# Side-chain changes in a nanobody against an archaeal thioredoxin

The target was an archaeal thioredoxin: MLIGWGRSSVLGGILGKVVDTGDTDFELTTKSDEWVLADFWAPWCGPCRMVAPVLSQIAEEREITIAKVNTDVNPLTSGRFSIRGIPALILFRDGEVVDRMTGAMPKQSMDSWLDKHMS

The starting binder was a nanobody (VHH) of 122 residues: QVQLVESGGGLVQAGGSLRLSCAASGFTSSTTAVAWFRRAPGKEREFVAAINLRDGKTFYTDSVKGRFTISRDHAKNTVSLQMNSLRPEDTAVYYCAAGVFNSNVSIEFKYWGQGTRVTVSA

Co-folded model of the target and the binder:
């Protein structure tokens, strides 16, 4: 049995994963998989709560890591990427920023945005 | 134009209480939240508490839960932070900020007060 490094293990039909990350490990997290989508959020942010289930669904459907950054307790990471409004989404490929957006959006719009880069 | 003025800071002994007030004017329908942030010497500004102006829900950073209470007085157009059981690590400049809801898609804290100093002695 051969298991390739960097290939996502599908357990229970989930292609990607959701992880918490921040000031201690963010850079390593963005380099850990080919595709990483960083979600900058906070508990008090209503639009962030609307985005969370959409991102969970995307992680079920795609080989992508959703890297959640709570801006309340990760000021260095938030400052590094000049996060002013939340939710903020930054798409990484192999640790490099590919695109970013700010604000909640429907799943169909988020799928179109990701398809622009991941197809 | 949104304006925020903090008051109520001062020197207090550990275990004591202070009540900060944020007097606000110029709010529009896009103003959706008011929050308190703090900056201790040599540290980054950090979130303390917020109140959502639309539904009244409140949020707190873990280190202040159970000790601090954020509230809004509609009659006076103020947001207050009641700080109980104060500790030396609560020493900071406290800032009031107003969050603007940008076309129902994001929140940004665009407006900030000048800050009020809180010093908690051992």
């Amino acid at each position: 049995m051969l298991i390739g490094w960097g290939r996502s293990s599908v357990l229970g039909g989930i292609l990607g994963k959701v992880v918490d990350t921040g000031d201690t490990d963010f850079e390593l997290t963005t380099k850990s998989d080919e595709w990483v989508l960083a979600d900058f959020w906070a508990p008090w942010c209503g639009p962030c709560r609307m985005v969370a289930p959409v991102l969970s669904q995307i992680a079920e459907e795609r080989e992508i890591t959703i890297a959640k950054v709570n801006t309340d307790v990760n000021p260095l990471t938030s400052g590094r990427f000049s996060i002013r409004g939340i939710p903020a989404l930054i798409l990484f490929r192999d640790g490099e920023v590919v695109d970013r957006m700010t604000g909640a959006m429907p799943k169909q719009s988020m799928d179109s945005w990701l398809d622009k880069h991941m197809s | 134009q949104v304006q925020l003025v903090e008051s109520g800071g001062g020197l207090v002994q550990a275990g004591g209480s202070l009540r900060l007030s944020c007097a606000a004017s110029g709010f529009t329908s896009s103003t959706t939240a008011v929050a308190w942030f703090r900056r201790a010497p040599g540290k980054e500004r950090e979130f303390v508490a917020a109140i959502n102006l639309r539904d009244g829900k409140t949020f707190y950073t873990d280190s202040v839960k159970g000790r601090f209470t954020i509230s809004r007085d509609h009659a006076k157009n103020t947001v207050s932070l009641q700080m109980n059981s104060l500790r030396p690590e609560d020493t900071a400049v406290y800032y009031c900020a107003a969050g603007v809801f940008n076309s129902n898609v994001s929140i940004e804290f665009k407006y900030w007060g000048q800050g009020t100093r809180v010093t908690v002695s051992a």

The site centred on the target's W44 and the neighbouring P43 and P47, and extended to the loops at R84–P87 and T102–A104. Binder residues F47, A50, F59, I107 and F109 gathered around W44. CDR3 made main-chain hydrogen bonds from V105 to target A104 and from I107 to target I86, while framework E44 rested against the target's helical P75 and L76. Numbering is sequential along each chain and follows no antibody scheme.

All structures and binding effects described here were predicted by computation, and none was measured. Each candidate carried one change and was compared with its parent, the best design up to that point.

## F109I

Replacing F109 in CDR3 with isoleucine gave a far poorer predicted binder. The phenyl ring had lain against target W44, and without it the nanobody could not be placed reliably. A branched aliphatic group probably offered too little flat surface to the indole.

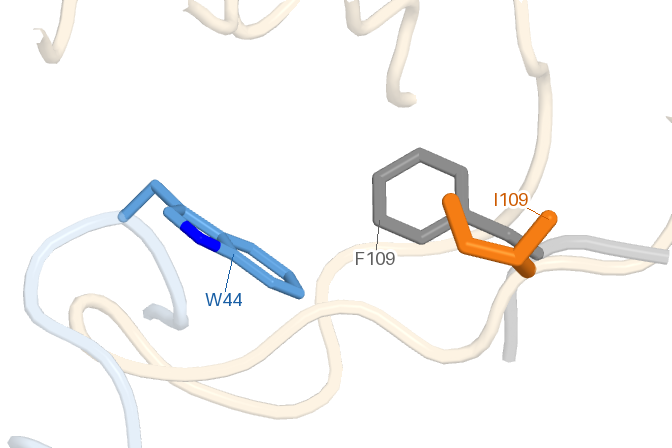
F109I laid onto the parent's pose beside target W44, with the old side chain gray, the new one orange and target residues blue. The close-ups each come from a single predicted structure, whose polar contacts are dashed; the discussion ignores those that don't recur across predictions.

## S106L

With leucine in place of S106 in CDR3, the candidate was expected to be a much weaker binder. The serine had only grazed target P47, I86, P87, T102 and G103, and the leucine version yielded no dependable complex. Such light contact may have marked a narrow passage with little room to fill.

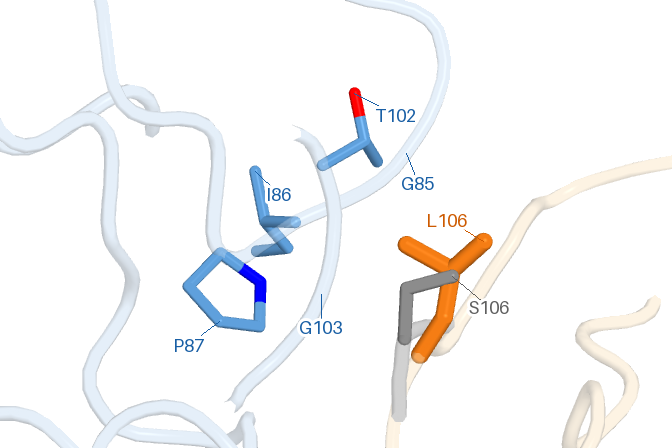
S106L with target G85, I86, P87, T102 and G103.

## F109V

The F109V candidate was a poorer predicted binder than the parent. It gave up the ring that met target W44, and its position on the target was uncertain. As with isoleucine, lost aromatic contact was a plausible cause, though the contacts did not explain why the smaller valine cost less.

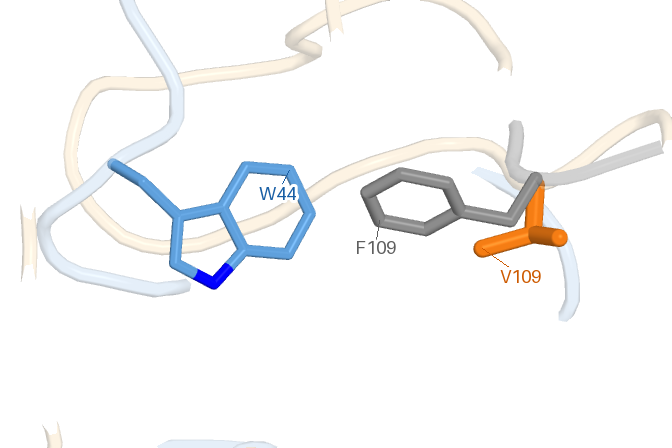
F109V superimposed on the parent's pose, next to target W44.

## E108W

Changing E108 in CDR3 to tryptophan weakened predicted binding. The glutamate had sat against target R84 and G85 and formed a salt bridge with the arginine. No convincing arrangement emerged for tryptophan, so the lost charge and the added bulk were both possible causes.

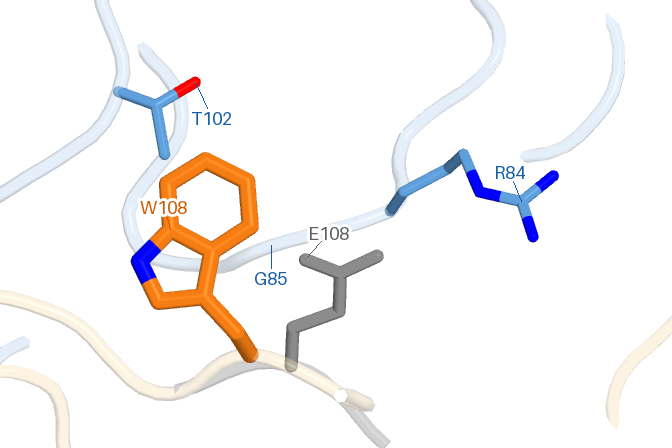
E108W with target R84, G85 and T102.

## S106V

Valine at binder position 106 made for a poorer predicted binder. Where serine had fitted lightly between the target's loops, valine left the binding mode unresolved. Taken with leucine, this suggested a need for a small or polar residue here.

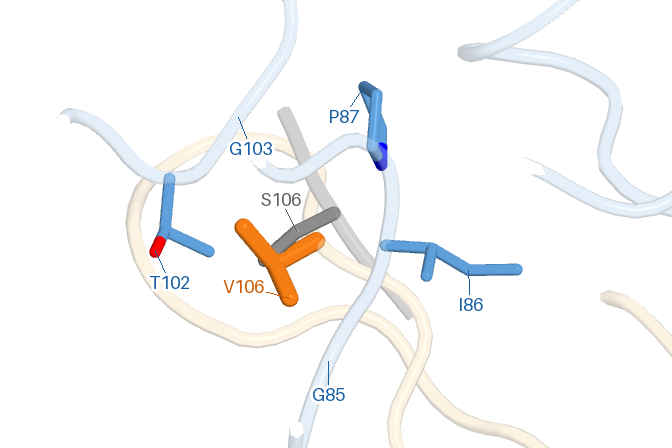
S106V among target G85, I86, P87, T102 and G103.

## I107N

The I107N candidate was expected to be a far weaker binder. This CDR3 isoleucine had nestled against target W44 and P47 while its main chain bonded to that of I86, and the asparagine version had no trustworthy placement. Asparagine could in principle make the same backbone bond, so the likelier problem was a polar amide against nonpolar rings.

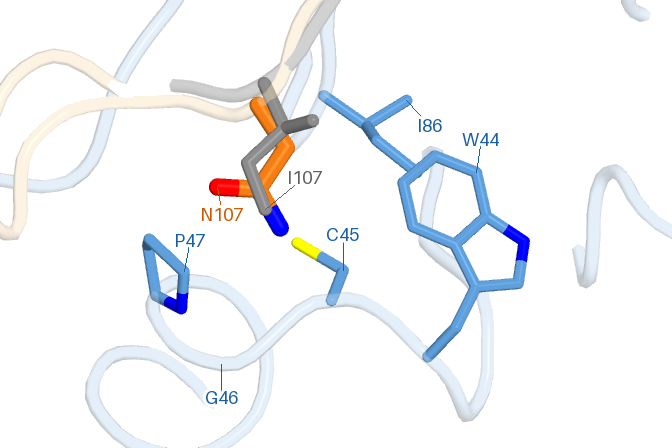
I107N with target W44, C45, G46, P47 and I86.

## F59M

In CDR2, exchanging F59 for methionine produced a poorer predicted binder. Phenylalanine had covered target P43 and W44, whereas the methionine complex was too uncertain to interpret. Proline and tryptophan both pair well with aromatic faces, which a flexible thioether presumably could not imitate.

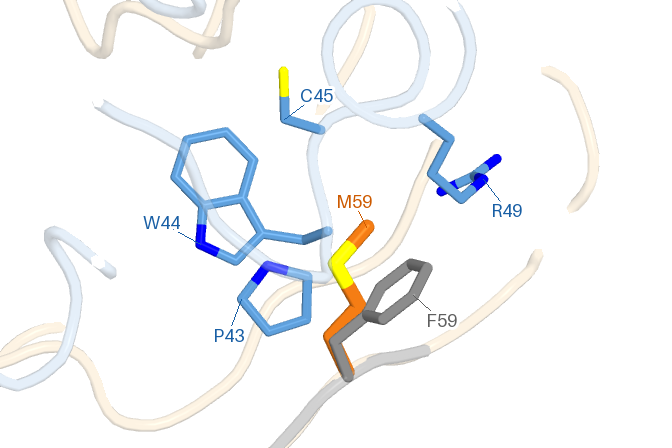
F59M overlaid on the parent's pose, with target P43, W44, C45 and R49.

## I107F

Phenylalanine in place of I107 was expected to give a weaker binder, and the starting design remained the parent. Isoleucine's fit against target W44 and P47 gave way to an ill-defined complex. The penalty was milder than for asparagine, suggesting that nonpolar character helped but shape mattered too.

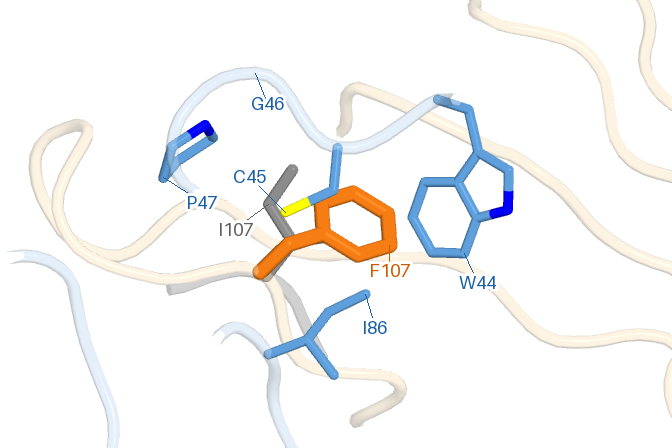
I107F beside target W44, C45, G46, P47 and I86.

## V105G

Changing V105 in CDR3 to glycine gave a far better predicted binder, which became the parent. Valine's contact with target G103 disappeared, but the main-chain hydrogen bond to target A104 survived. Further along the binder loop, S106 now settled against target G85 and I86, and I107 reached target C45. Removing a β-branched side chain, which restricts the backbone, may have let CDR3 seat more closely.

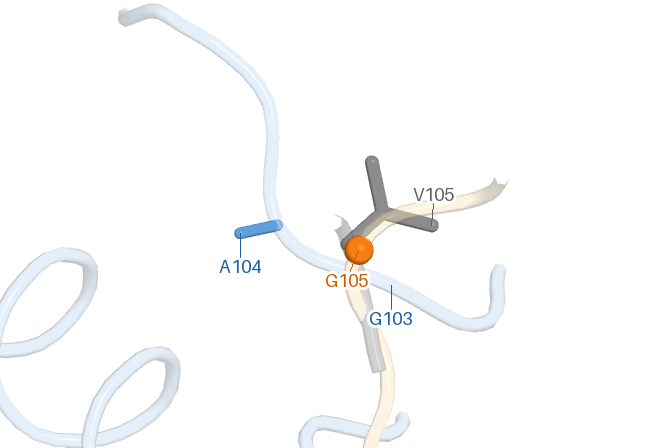
V105G with target G103 and A104.

## K57E

Added to V105G, the CDR2 change K57E made a better predicted binder and was carried forward. Lysine had found no lasting partner on the target, whereas glutamate formed a salt bridge with target R49. Reversing the charge probably turned an unfavourable neighbour of that arginine into a complementary one.

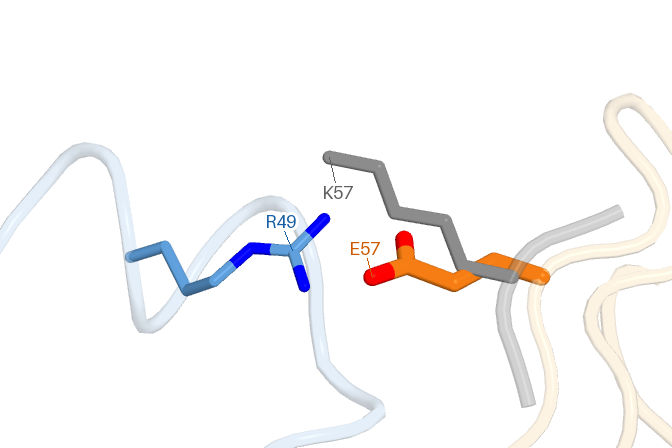
K57E and target R49.

## A33L

With A33L in CDR1, the candidate was expected to be a stronger binder, and it became the next parent. Alanine had made no consistent target contact, but leucine reached target W44, while binder A50 lost its contact with that ring. In CDR3, N104 gained hydrogen bonds to the backbone of target T102 and A104, the latter through its own main chain. The longer side chain likely covered the indole better, though its contribution could not be separated from that of the CDR3 adjustment.

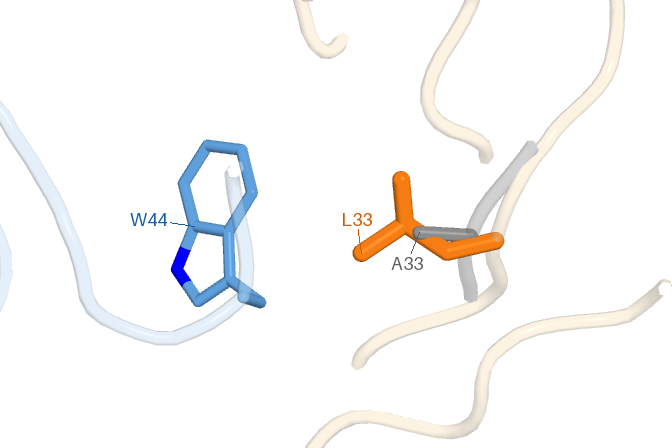
A33L next to target W44.

## G105L

Leucine in place of G105 left predicted binding about the same, so the parent kept glycine. Leucine preserved the backbone bond to target A104 and also leaned against that residue. However, binder N104 lost its main-chain bond to A104, and binder E57 lost its salt bridge to target R49. The gains and losses may have cancelled.

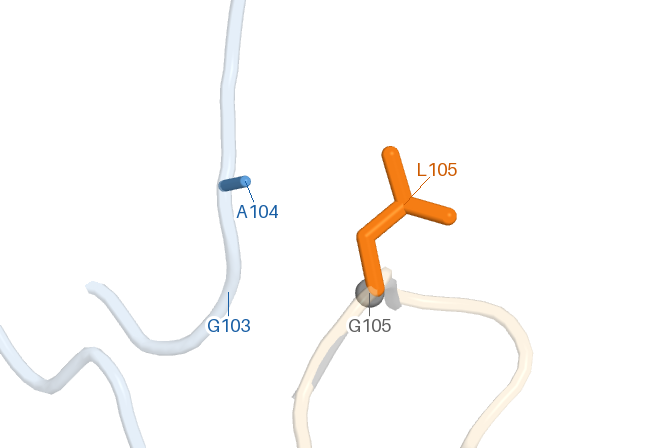
G105L with target G103 and A104.

## F59Y

The F59Y candidate was neither a better nor a poorer predicted binder, and was not retained. Tyrosine covered target P43 and W44 as phenylalanine had, although the bridge between binder E57 and target R49 was lost. Set beside the methionine result, this pointed to the aromatic ring as the useful feature.

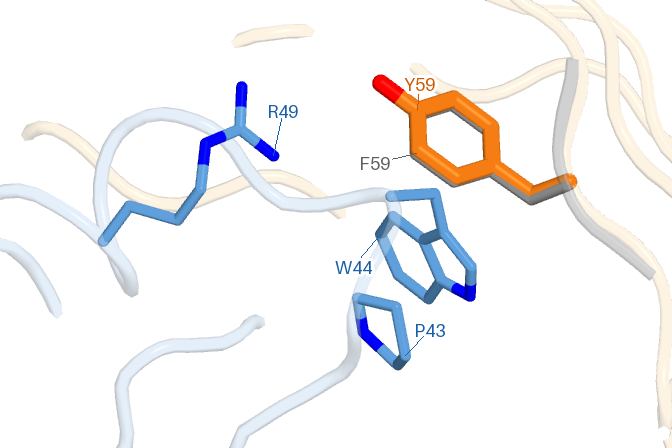
F59Y with target P43, W44 and R49.

## G105Q

Glutamine at binder position 105 was expected to bind about as well as the parent's glycine, which stayed. It kept the main-chain bond to target A104 and added packing there, while binder N104 lost its backbone bond to the same residue. The position appeared to accept polar and nonpolar side chains alike.

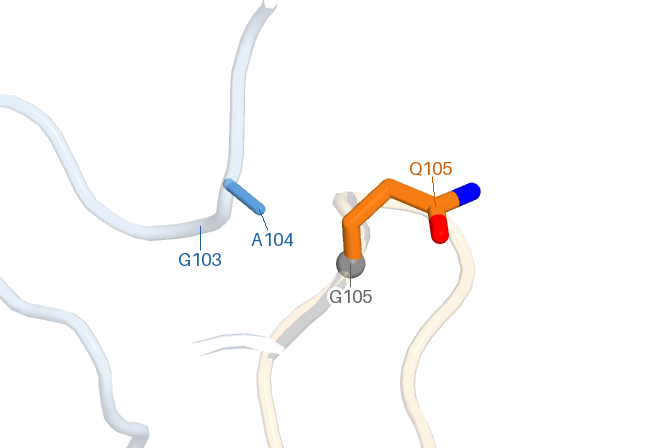
G105Q beside target G103 and A104.

## G105Y

G105Y gave a comparable predicted binder, leaving the parent unchanged. Tyrosine held the backbone bond to target A104 and rested against it, again at the expense of the main-chain bond from binder N104. Tolerance of so large a residue suggested that valine's drawback had been its β-branching more than its size, although valine was only seen before K57E and A33L were present.

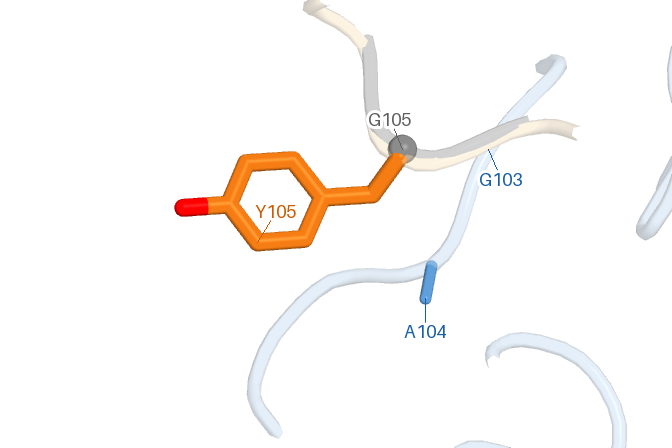
G105Y with target G103 and A104.

## A33L, K57E and V105G together

The best design overall combined A33L, K57E and V105G: QVQLVESGGGLVQAGGSLRLSCAASGFTSSTTLVAWFRRAPGKEREFVAAINLRDGETFYTDSVKGRFTISRDHAKNTVSLQMNSLRPEDTAVYYCAAGVFNSNGSIEFKYWGQGTRVTVSA

It was a far better predicted binder than the start, with a confidently modelled interface. Binder E108 still lay against target R84 and G85, but its original salt bridge was no longer among the contacts.

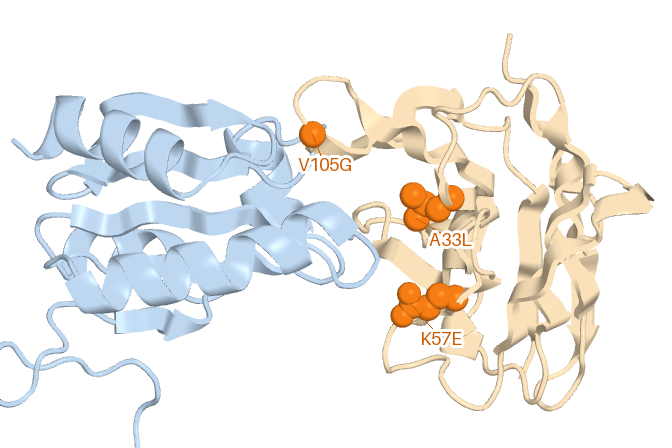
The whole final complex, with the target pale blue, the binder pale orange and the changes A33L, K57E and V105G as orange spheres.

## What this target wants from a binder

The predictions favoured a nonpolar enclosure for target W44, built from binder L33, F47, F59, I107 and F109. Within it they preferred leucine to alanine at 33, phenylalanine or tyrosine at 59, isoleucine at 107 and phenylalanine at 109. Binder F47 was never varied, nor were E44 and F101, which met target P75–L76 and P47 respectively, so their preferences remained unknown.

They also favoured a CDR3 lying close enough to hydrogen-bond with the target backbone at I86, T102 and A104. That went with serine at binder position 106 and glycine at 105, where leucine, glutamine and tyrosine served about equally well. Glutamate was preferred at binder positions 57 and 108, facing target R49 and R84.

The binder choices to avoid, on these predictions, were valine at 105, larger hydrophobic residues at 106, asparagine or phenylalanine at 107, tryptophan at 108, lysine at 57, and loss of the aromatic ring at 59 or 109.